# A Minibinder Against a Plasmid Stabilization Protein

The target was a plasmid stabilization protein, or possibly one domain of it, from the Bacteroidota/Chlorobiota group.

Target sequence: MYSIEVKKSALKELAQITLPYSRKIVEAIDNLATNPRPEGVKKLKGEEAFRIRVADYRIIYTIEDVIKIVEVQRIRHRKDAYKG

Starting binder, 93 residues: MSAAEEARQIKDEYENKMKEIEKLVGSGLTVEEIREMVGEKGFEMVEALYEVRKKYKIPKFSAVFEDANEAFEKELRKIERLLRRKERRERRQ

This is the structural model for those sequences.
């Protein structure tokens, strides 16, 4: 079972999301503790991160298998993922 | 104090702060300024609840967040309605 850590910036993004999506996102994050590579996960090109989809949101996280930590890096709406 | 009691206090503080912000809707502050205050208070509550989870070593991320989501739904709908009314009045002027 992995420990779940969430970056401060991801907490801020979560706080701005409406209740139906926030609940689903939080539940998906919890499930990463027992299965850090769920069905539908994708490894992001060019970085050491993984992505899962929850409704119109992307949860971007890292996995450290040796010490069993999952850290949530970002939570982005599909439309906002492009903005740089 | 228990984790549940700390979470309840954090939620109550958020609700009180939101009621204070509601009183500012009729002030000279812009809708944008009020929305920024609203966002800041939401983030403060979520961060405080995350720290309670760490303090009490609660494994489930969701367990601390249920009150946050409940408080968001309760307070955000109310203030969003007030802000939309303010925007309409400002556009007519």
């Amino acid at each position: 079972m992995y420990s779940i850590e969430v970056k401060k910036s991801a907490l801020k993004e979560l706080a701005q999301i409406t209740l139906p999506y926030s609940r689903k996102i939080v539940e998906a994050i919890d499930n990463l503790a027992t299965n850090p590579r769920p069905e539908g996960v994708k490894k992001l090109k060019g970085e050491e991160a993984f992505r899962i989809r929850v409704a119109d949101y992307r949860i971007i996280y890292t996995i450290e298998d040796v010490i069993k930590i999952v850290e949530v890096q970002r939570i982005r709406h599909r439309k906002d993922a492009y903005k740089g | 104090m228990s984790a549940a009691e700390e979470a309840r206090q954090i939620k109550d503080e958020y609700e009180n702060k939101m009621k204070e912000i509601e009183k500012l809707v009729g002030s000279g502050l812009t809708v944008e300024e009020i929305r920024e205050m609203v966002g800041e208070k939401g983030f403060e509550m979520v961060e405080a609840l995350y720290e309670v989870r760490k303090k009490y070593k609660i494994p489930k991320f969701s367990a601390v967040f249920e009150d946050a989501n409940e408080a968001f739904e309760k307070e955000l709908r109310k203030i969003e309605r007030l802000l939309r009314r303010k925007e309409r009045r400002e556009r007519r002027q």

The binder approached with its second and third helices. On helix 2, Phe43 and Val46 covered the target helix around Leu11, Glu47 formed a salt bridge with target Lys8, and Tyr50 and Arg53 hydrogen-bonded to the target strand spanning Ile4 to Val6. On helix 3, Phe61 and Phe65 met a hydrophobic patch around target Val26, Ser62 hydrogen-bonded to target Asp30, and Asn69 and Glu73 reached target Leu19.

All structures and outcomes described here were computed, not measured by experiment. Each round modified the best design so far.

## Round 1: Phe43His and Phe72Arg

With Phe43His and Phe72Arg, the complex was predicted to form far less readily, and no reliable pose emerged. Phe43 had rested against target Lys8, Leu11 and Lys12, while Phe72 in helix 3 only grazed target Ala15. Both substitutions exchanged a hydrophobic ring for a more polar group, and their effects could not be separated.

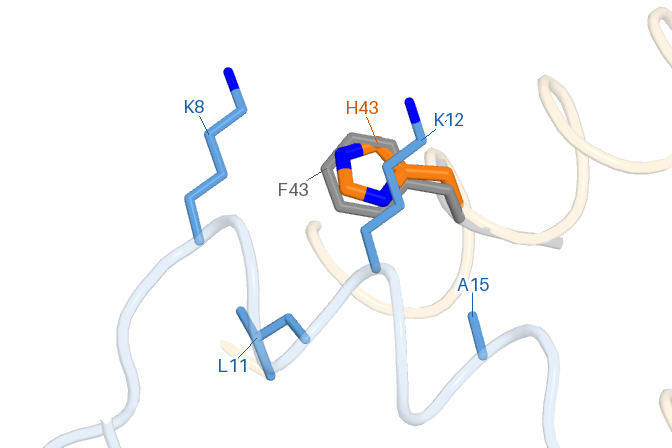
Phe43His laid onto the earlier pose near target Lys8, Leu11, Lys12 and Ala15, with the old side chain gray, the new one orange and target residues blue. These views use one predicted model apiece and draw its polar contacts as dashes; the discussion ignores those that don't recur across predictions.

## Round 2: Glu47Tyr and Phe61Arg

The Glu47Tyr and Phe61Arg variant was expected to bind far less strongly, and its position on the target was uncertain. One substitution removed the acid paired with target Lys8. The other put a charge where Phe61 had contacted target Val6, Leu11, Leu14, Val26 and Ile29. Either could have been costly.

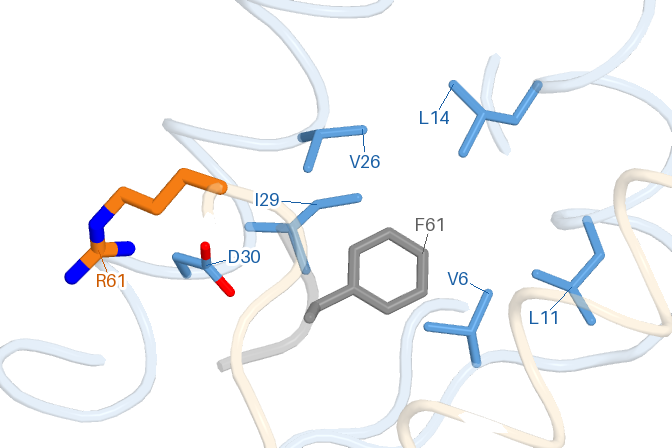
Phe61Arg laid onto the earlier pose among target Val6, Leu11, Leu14, Val26, Ile29 and Asp30.

## Round 3: Phe61Ile

The Phe61Ile complex was predicted to be tighter than the starting one, and the substitution was kept. Isoleucine gave up the ring's contacts with target Leu11, Leu14 and Ile29, retained Val6 and Val26, and reached Ile4. The backbone hydrogen bond to target Asp30 survived. A compact hydrophobic side chain may have let the start of helix 3 sit more comfortably.

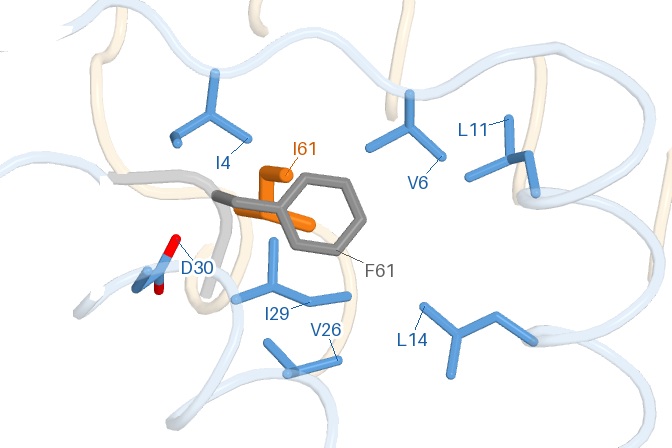
Phe61Ile among target Ile4, Val6, Leu11, Leu14, Val26, Ile29 and Asp30.

## Round 4: Leu76Arg

Leu76Arg yielded a tighter binder in the model and was carried forward. Leucine, farther along helix 3, had made no lasting contact, whereas the longer arginine reached target Thr18. Binder Glu70 also gained a salt bridge with target Arg23, while Ile61 lost target Val6 and Phe65 lost target Leu11 and Leu14. The benefit may therefore have involved a resettling of the helix.

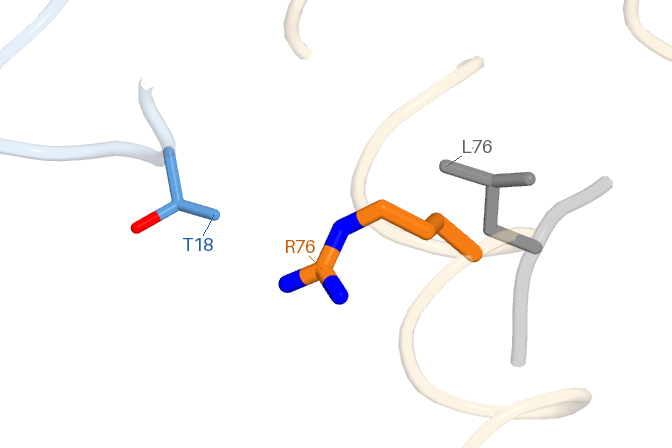
Leu76Arg beside target Thr18.

## Round 5: Val46Ile

In simulations, the Val46Ile variant bound about as favorably as the best design so far. Both side chains lay against target Leu11 and Ala15, and the extra carbon found no new partner. Valine was retained.

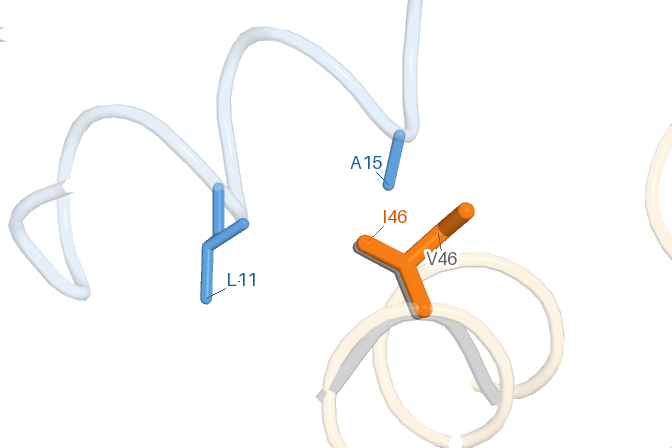
Val46Ile beside target Leu11 and Ala15.

## Round 6: Glu66Arg

For the Glu66Arg variant, predicted binding was essentially unchanged, and the substitution was set aside. Glutamate had only brushed target Arg23, and arginine made no persistent contact. This helix 3 position seemed too peripheral for a charge reversal to matter.

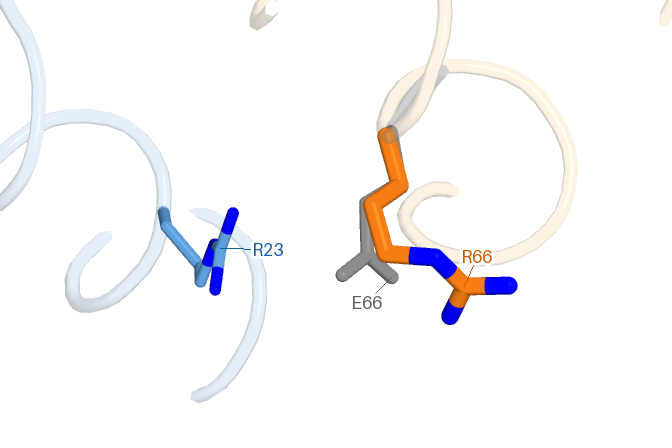
Glu66Arg near target Arg23.

## Round 7: Lys60Arg and Glu70Pro

With Lys60Arg and Glu70Pro, the complex was predicted to form less readily, so neither was kept. In the loop before helix 3, arginine contacted target Asp30 as lysine had. Proline removed Glu70's salt bridge with target Arg23, although binder Phe65 regained target Leu14. Since proline also disrupts helices, it was the likelier cause, but it was not tested alone.

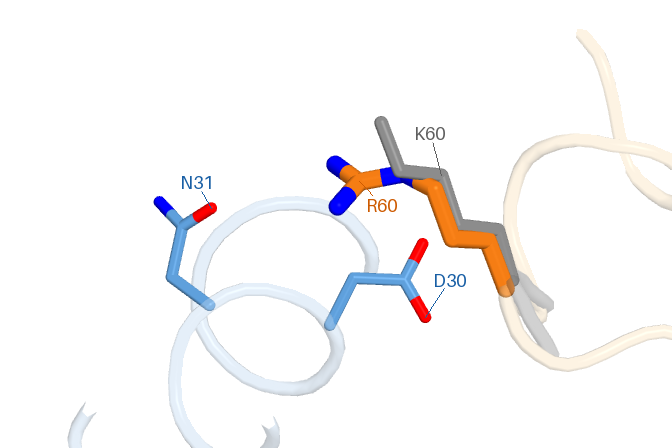
Lys60Arg near target Asp30 and Asn31.

## Round 8: Arg76Glu

The Arg76Glu variant was expected to bind less strongly and was dropped. Glutamate did not maintain arginine's contact with target Thr18. Binder Asn69 gained a contact with target Leu19, but the bridge from binder Glu70 to target Arg23 disappeared. As with the original leucine, that bridge was absent when position 76 lacked a positive charge, suggesting an indirect link.

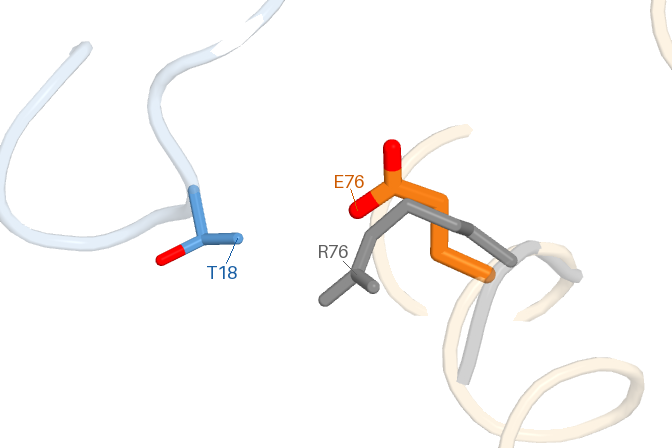
Arg76Glu near target Thr18.

## Round 9: Glu66Arg and Asn69Asp

The complex carrying Glu66Arg and Asn69Asp was predicted to be tighter than that of the best design so far, and both were adopted. Asn69 had by then only skimmed target Leu19 and Ser22. Aspartate settled against Leu19 and formed a salt bridge with target Arg23, while binder Phe65 gained contact with target Val26.

Arg66 scarcely touched the target and had been neutral alone. The gain thus probably came from Asp69, which joined Glu70 in offering negative charge to the target's arginine.

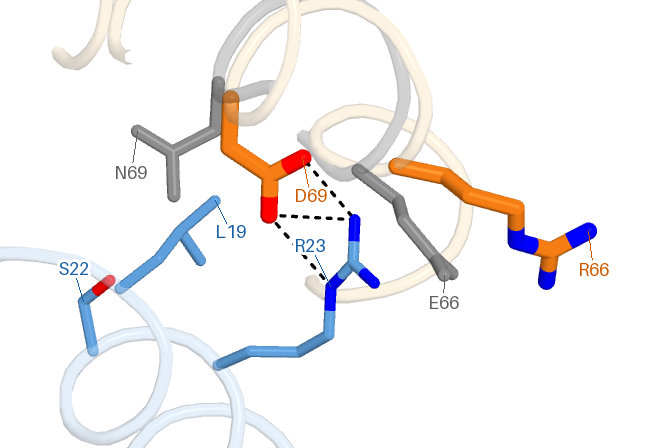
Asn69Asp and Glu66Arg near target Leu19, Ser22 and Arg23.

## Round 10: Ile61Trp

Ile61Trp yielded a much looser binder in the model and was discarded. Tryptophan kept the contacts with target Val26 and Asp30 and added Leu11 and Leu14. However, binder Lys60 left target Asp30, and binder Asp69 traded its salt bridge for a hydrogen bond to target Ser22, which binder Phe65 now also touched. The bulky ring plausibly displaced helix 3, so that its wider reach came at its neighbors' expense.

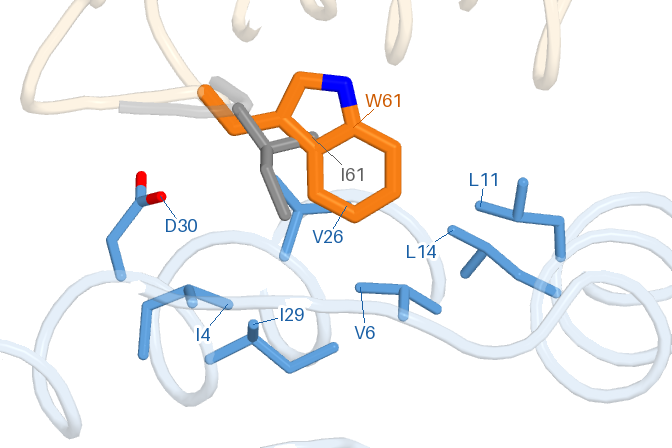
Ile61Trp among target Ile4, Val6, Leu11, Leu14, Val26, Ile29 and Asp30.

## Round 11: Val46Ile

Simulated on the updated design, Val46Ile bound about as favorably as the best design so far. Its partners were still target Leu11 and Ala15. Either branched hydrophobic residue appeared to suit the site, and valine stayed.

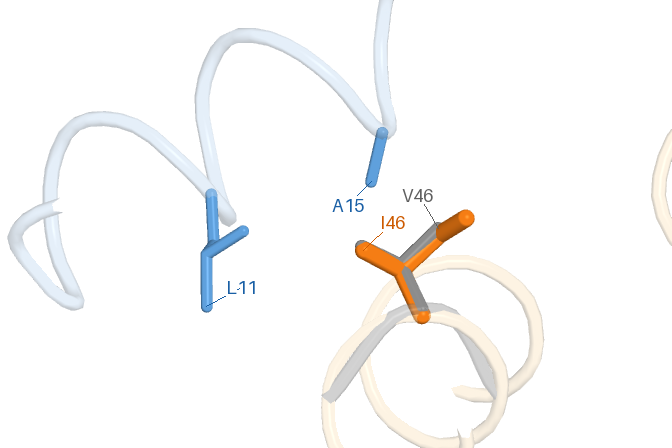
Val46Ile next to target Leu11 and Ala15.

## Round 12: Arg53Met

For the Arg53Met variant, computed binding remained about the same, and arginine was retained. Arg53 had leaned on target Ile4 and hydrogen-bonded to its backbone. Methionine made only glancing contact, and binder Phe65 lost target Val26. The contacts did not explain why these losses cost so little.

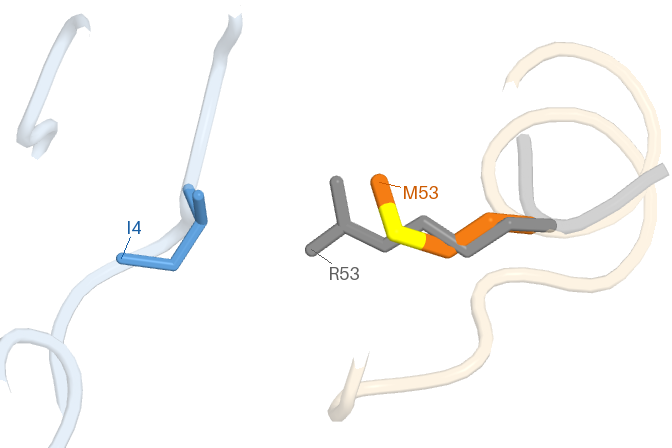
Arg53Met beside target Ile4.

## Round 13: Glu73Arg

With Glu73Arg, the complex was predicted to form less readily, and the substitution was dropped. Glutamate had lain against target Thr18 and Leu19, but arginine held neither. Binder Ile61 gained target Ile29, yet Asp69 and Glu70 both lost their bridges to target Arg23. Glu73 may have helped seat this stretch of helix against a positively charged surface.

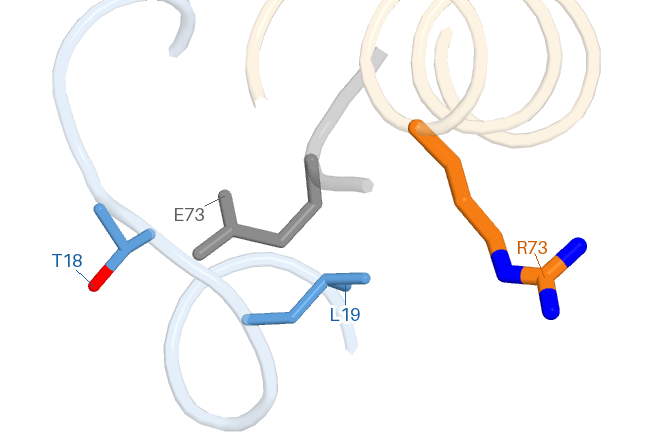
Glu73Arg near target Thr18 and Leu19.

## Round 14: Thr30Ser

The Thr30Ser variant was expected to bind about as strongly as the best design so far. Neither residue made lasting contact with the target from this binder loop, so removing a methyl group presumably mattered little. Threonine stayed.

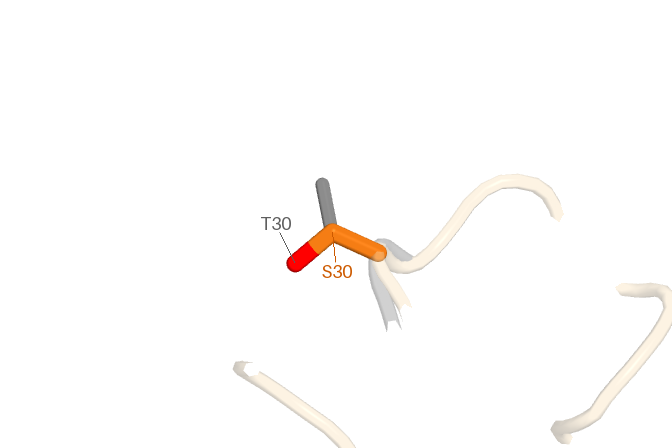
Thr30Ser, with no target residue close enough to be drawn.

## Round 15: Glu73Val

The Glu73Val complex was predicted to be much less tight, and glutamate was retained. Valine kept target Leu19 but lost Thr18, while binder Phe72 gained contact with target Ala15. These modest shifts did not explain the size of the drop. Like arginine, valine lacked the negative charge and the Thr18 contact, and it also suits a helix poorly.

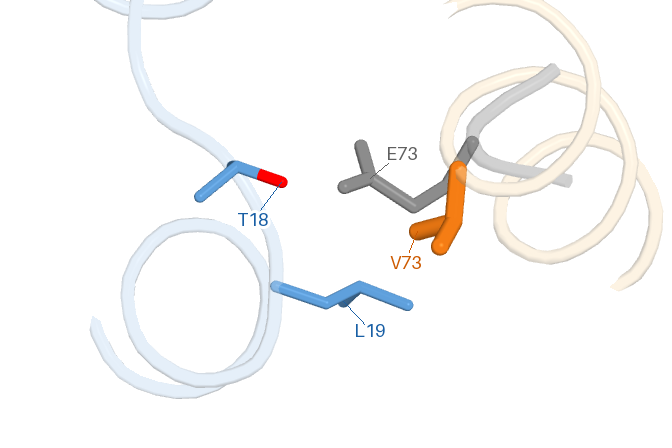
Glu73Val near target Thr18 and Leu19.

## Round 16: Phe43Tyr

Phe43Tyr yielded a roughly equivalent binder in the model and was not adopted. Tyrosine preserved the contacts with target Lys8, Leu11 and Lys12 and added Ala15. The shared aromatic ring apparently did the work, with little benefit from the hydroxyl.

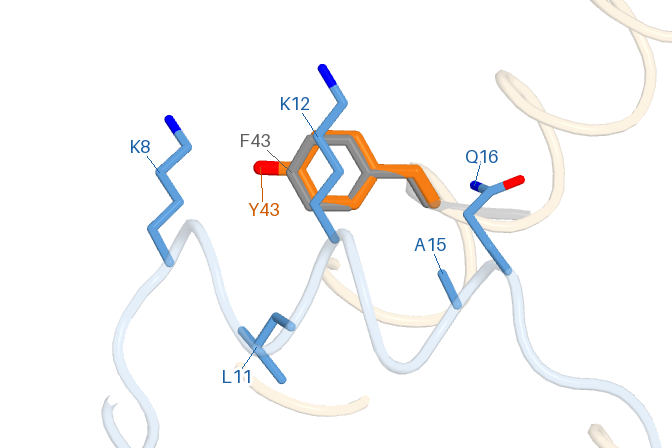
Phe43Tyr among target Lys8, Leu11, Lys12, Ala15 and Gln16.

## Round 17: Phe43Leu and Arg53Glu

In simulations, the Phe43Leu and Arg53Glu variant bound far less favorably, found no dependable pose and was discarded. Leucine removed the ring lying across target Lys8, Leu11 and Lys12. Glutamate could not donate arginine's hydrogen bond to target Ile4 and may have been repelled by target Glu5. Methionine's tolerance at position 53 did not establish that an acid was harmless there, so neither substitution could be singled out.

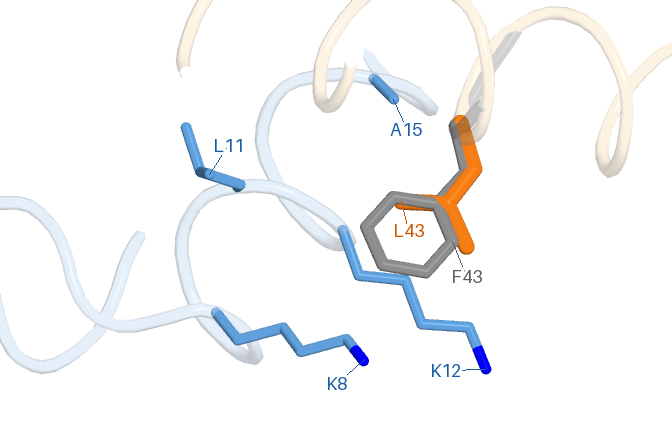
Phe43Leu laid onto the earlier pose near target Lys8, Leu11, Lys12 and Ala15.

## Round 18: Arg76Lys

For the Arg76Lys variant, predicted binding was little changed, and arginine stayed. Arg76 by then only grazed target Thr18, and lysine had no stable partner. Together with the leucine and glutamate results, this suggested that positive charge mattered more here than direct contact.

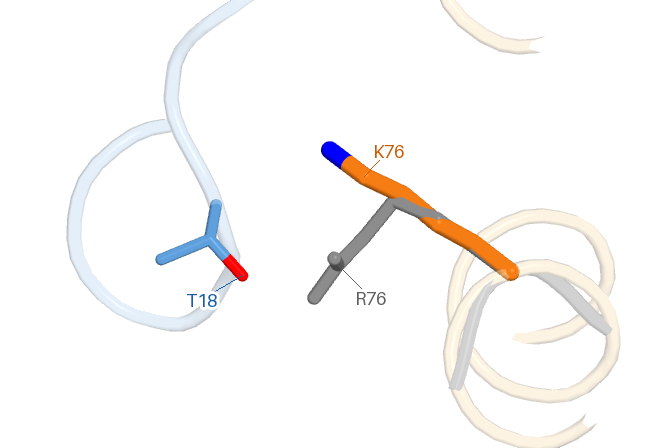
Arg76Lys near target Thr18.

## The final design

The best design overall came from round 9 and carried Phe61Ile, Glu66Arg, Asn69Asp and Leu76Arg. It was predicted to bind far better than the starting design, with a confidently modelled interface.

Final sequence: MSAAEEARQIKDEYENKMKEIEKLVGSGLTVEEIREMVGEKGFEMVEALYEVRKKYKIPKISAVFRDADEAFEKERRKIERLLRRKERRERRQ

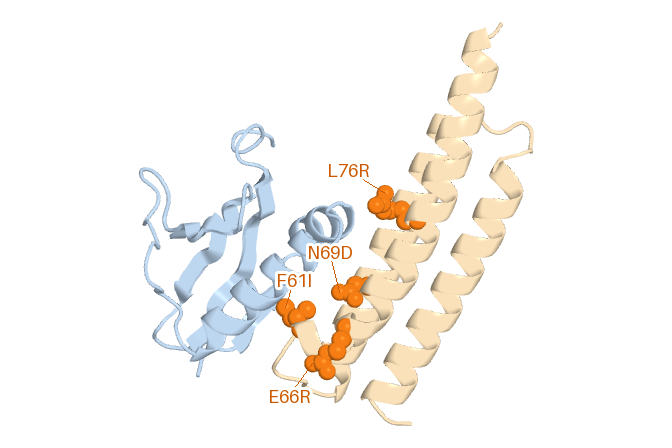
The whole final complex, with the target pale blue, the binder pale orange and the side chains that differ from the start as orange spheres.

## What the target wants from a binder

Along helix 2, the predictions favored an aromatic residue, phenylalanine or tyrosine, at position 43 and valine or isoleucine at 46, covering target Leu11. Glu47 paired with target Lys8, and Tyr50 bonded to target Glu5 and Val6, though neither was varied alone. Position 53 accepted arginine or methionine.

Along helix 3, they favored compact, hydrophobic Ile61 against target Val26, supported by Phe65 and flanked by Lys60 and Ser62 at target Asp30. They also favored acids at 69 and 70 facing target Arg23, glutamate at 73 against target Thr18 and Leu19, and arginine or lysine at 76. Binder positions 30 and 66 tolerated the changes tried.

The predictions argued against tryptophan at 61, arginine or valine at 73, and glutamate at 76. Paired substitutions also cast doubt on a charge at 61, proline at 70, and histidine or leucine at 43. Overall, they favored hydrophobic side chains that fitted without crowding and left the acids of helix 3 within reach of target Arg23.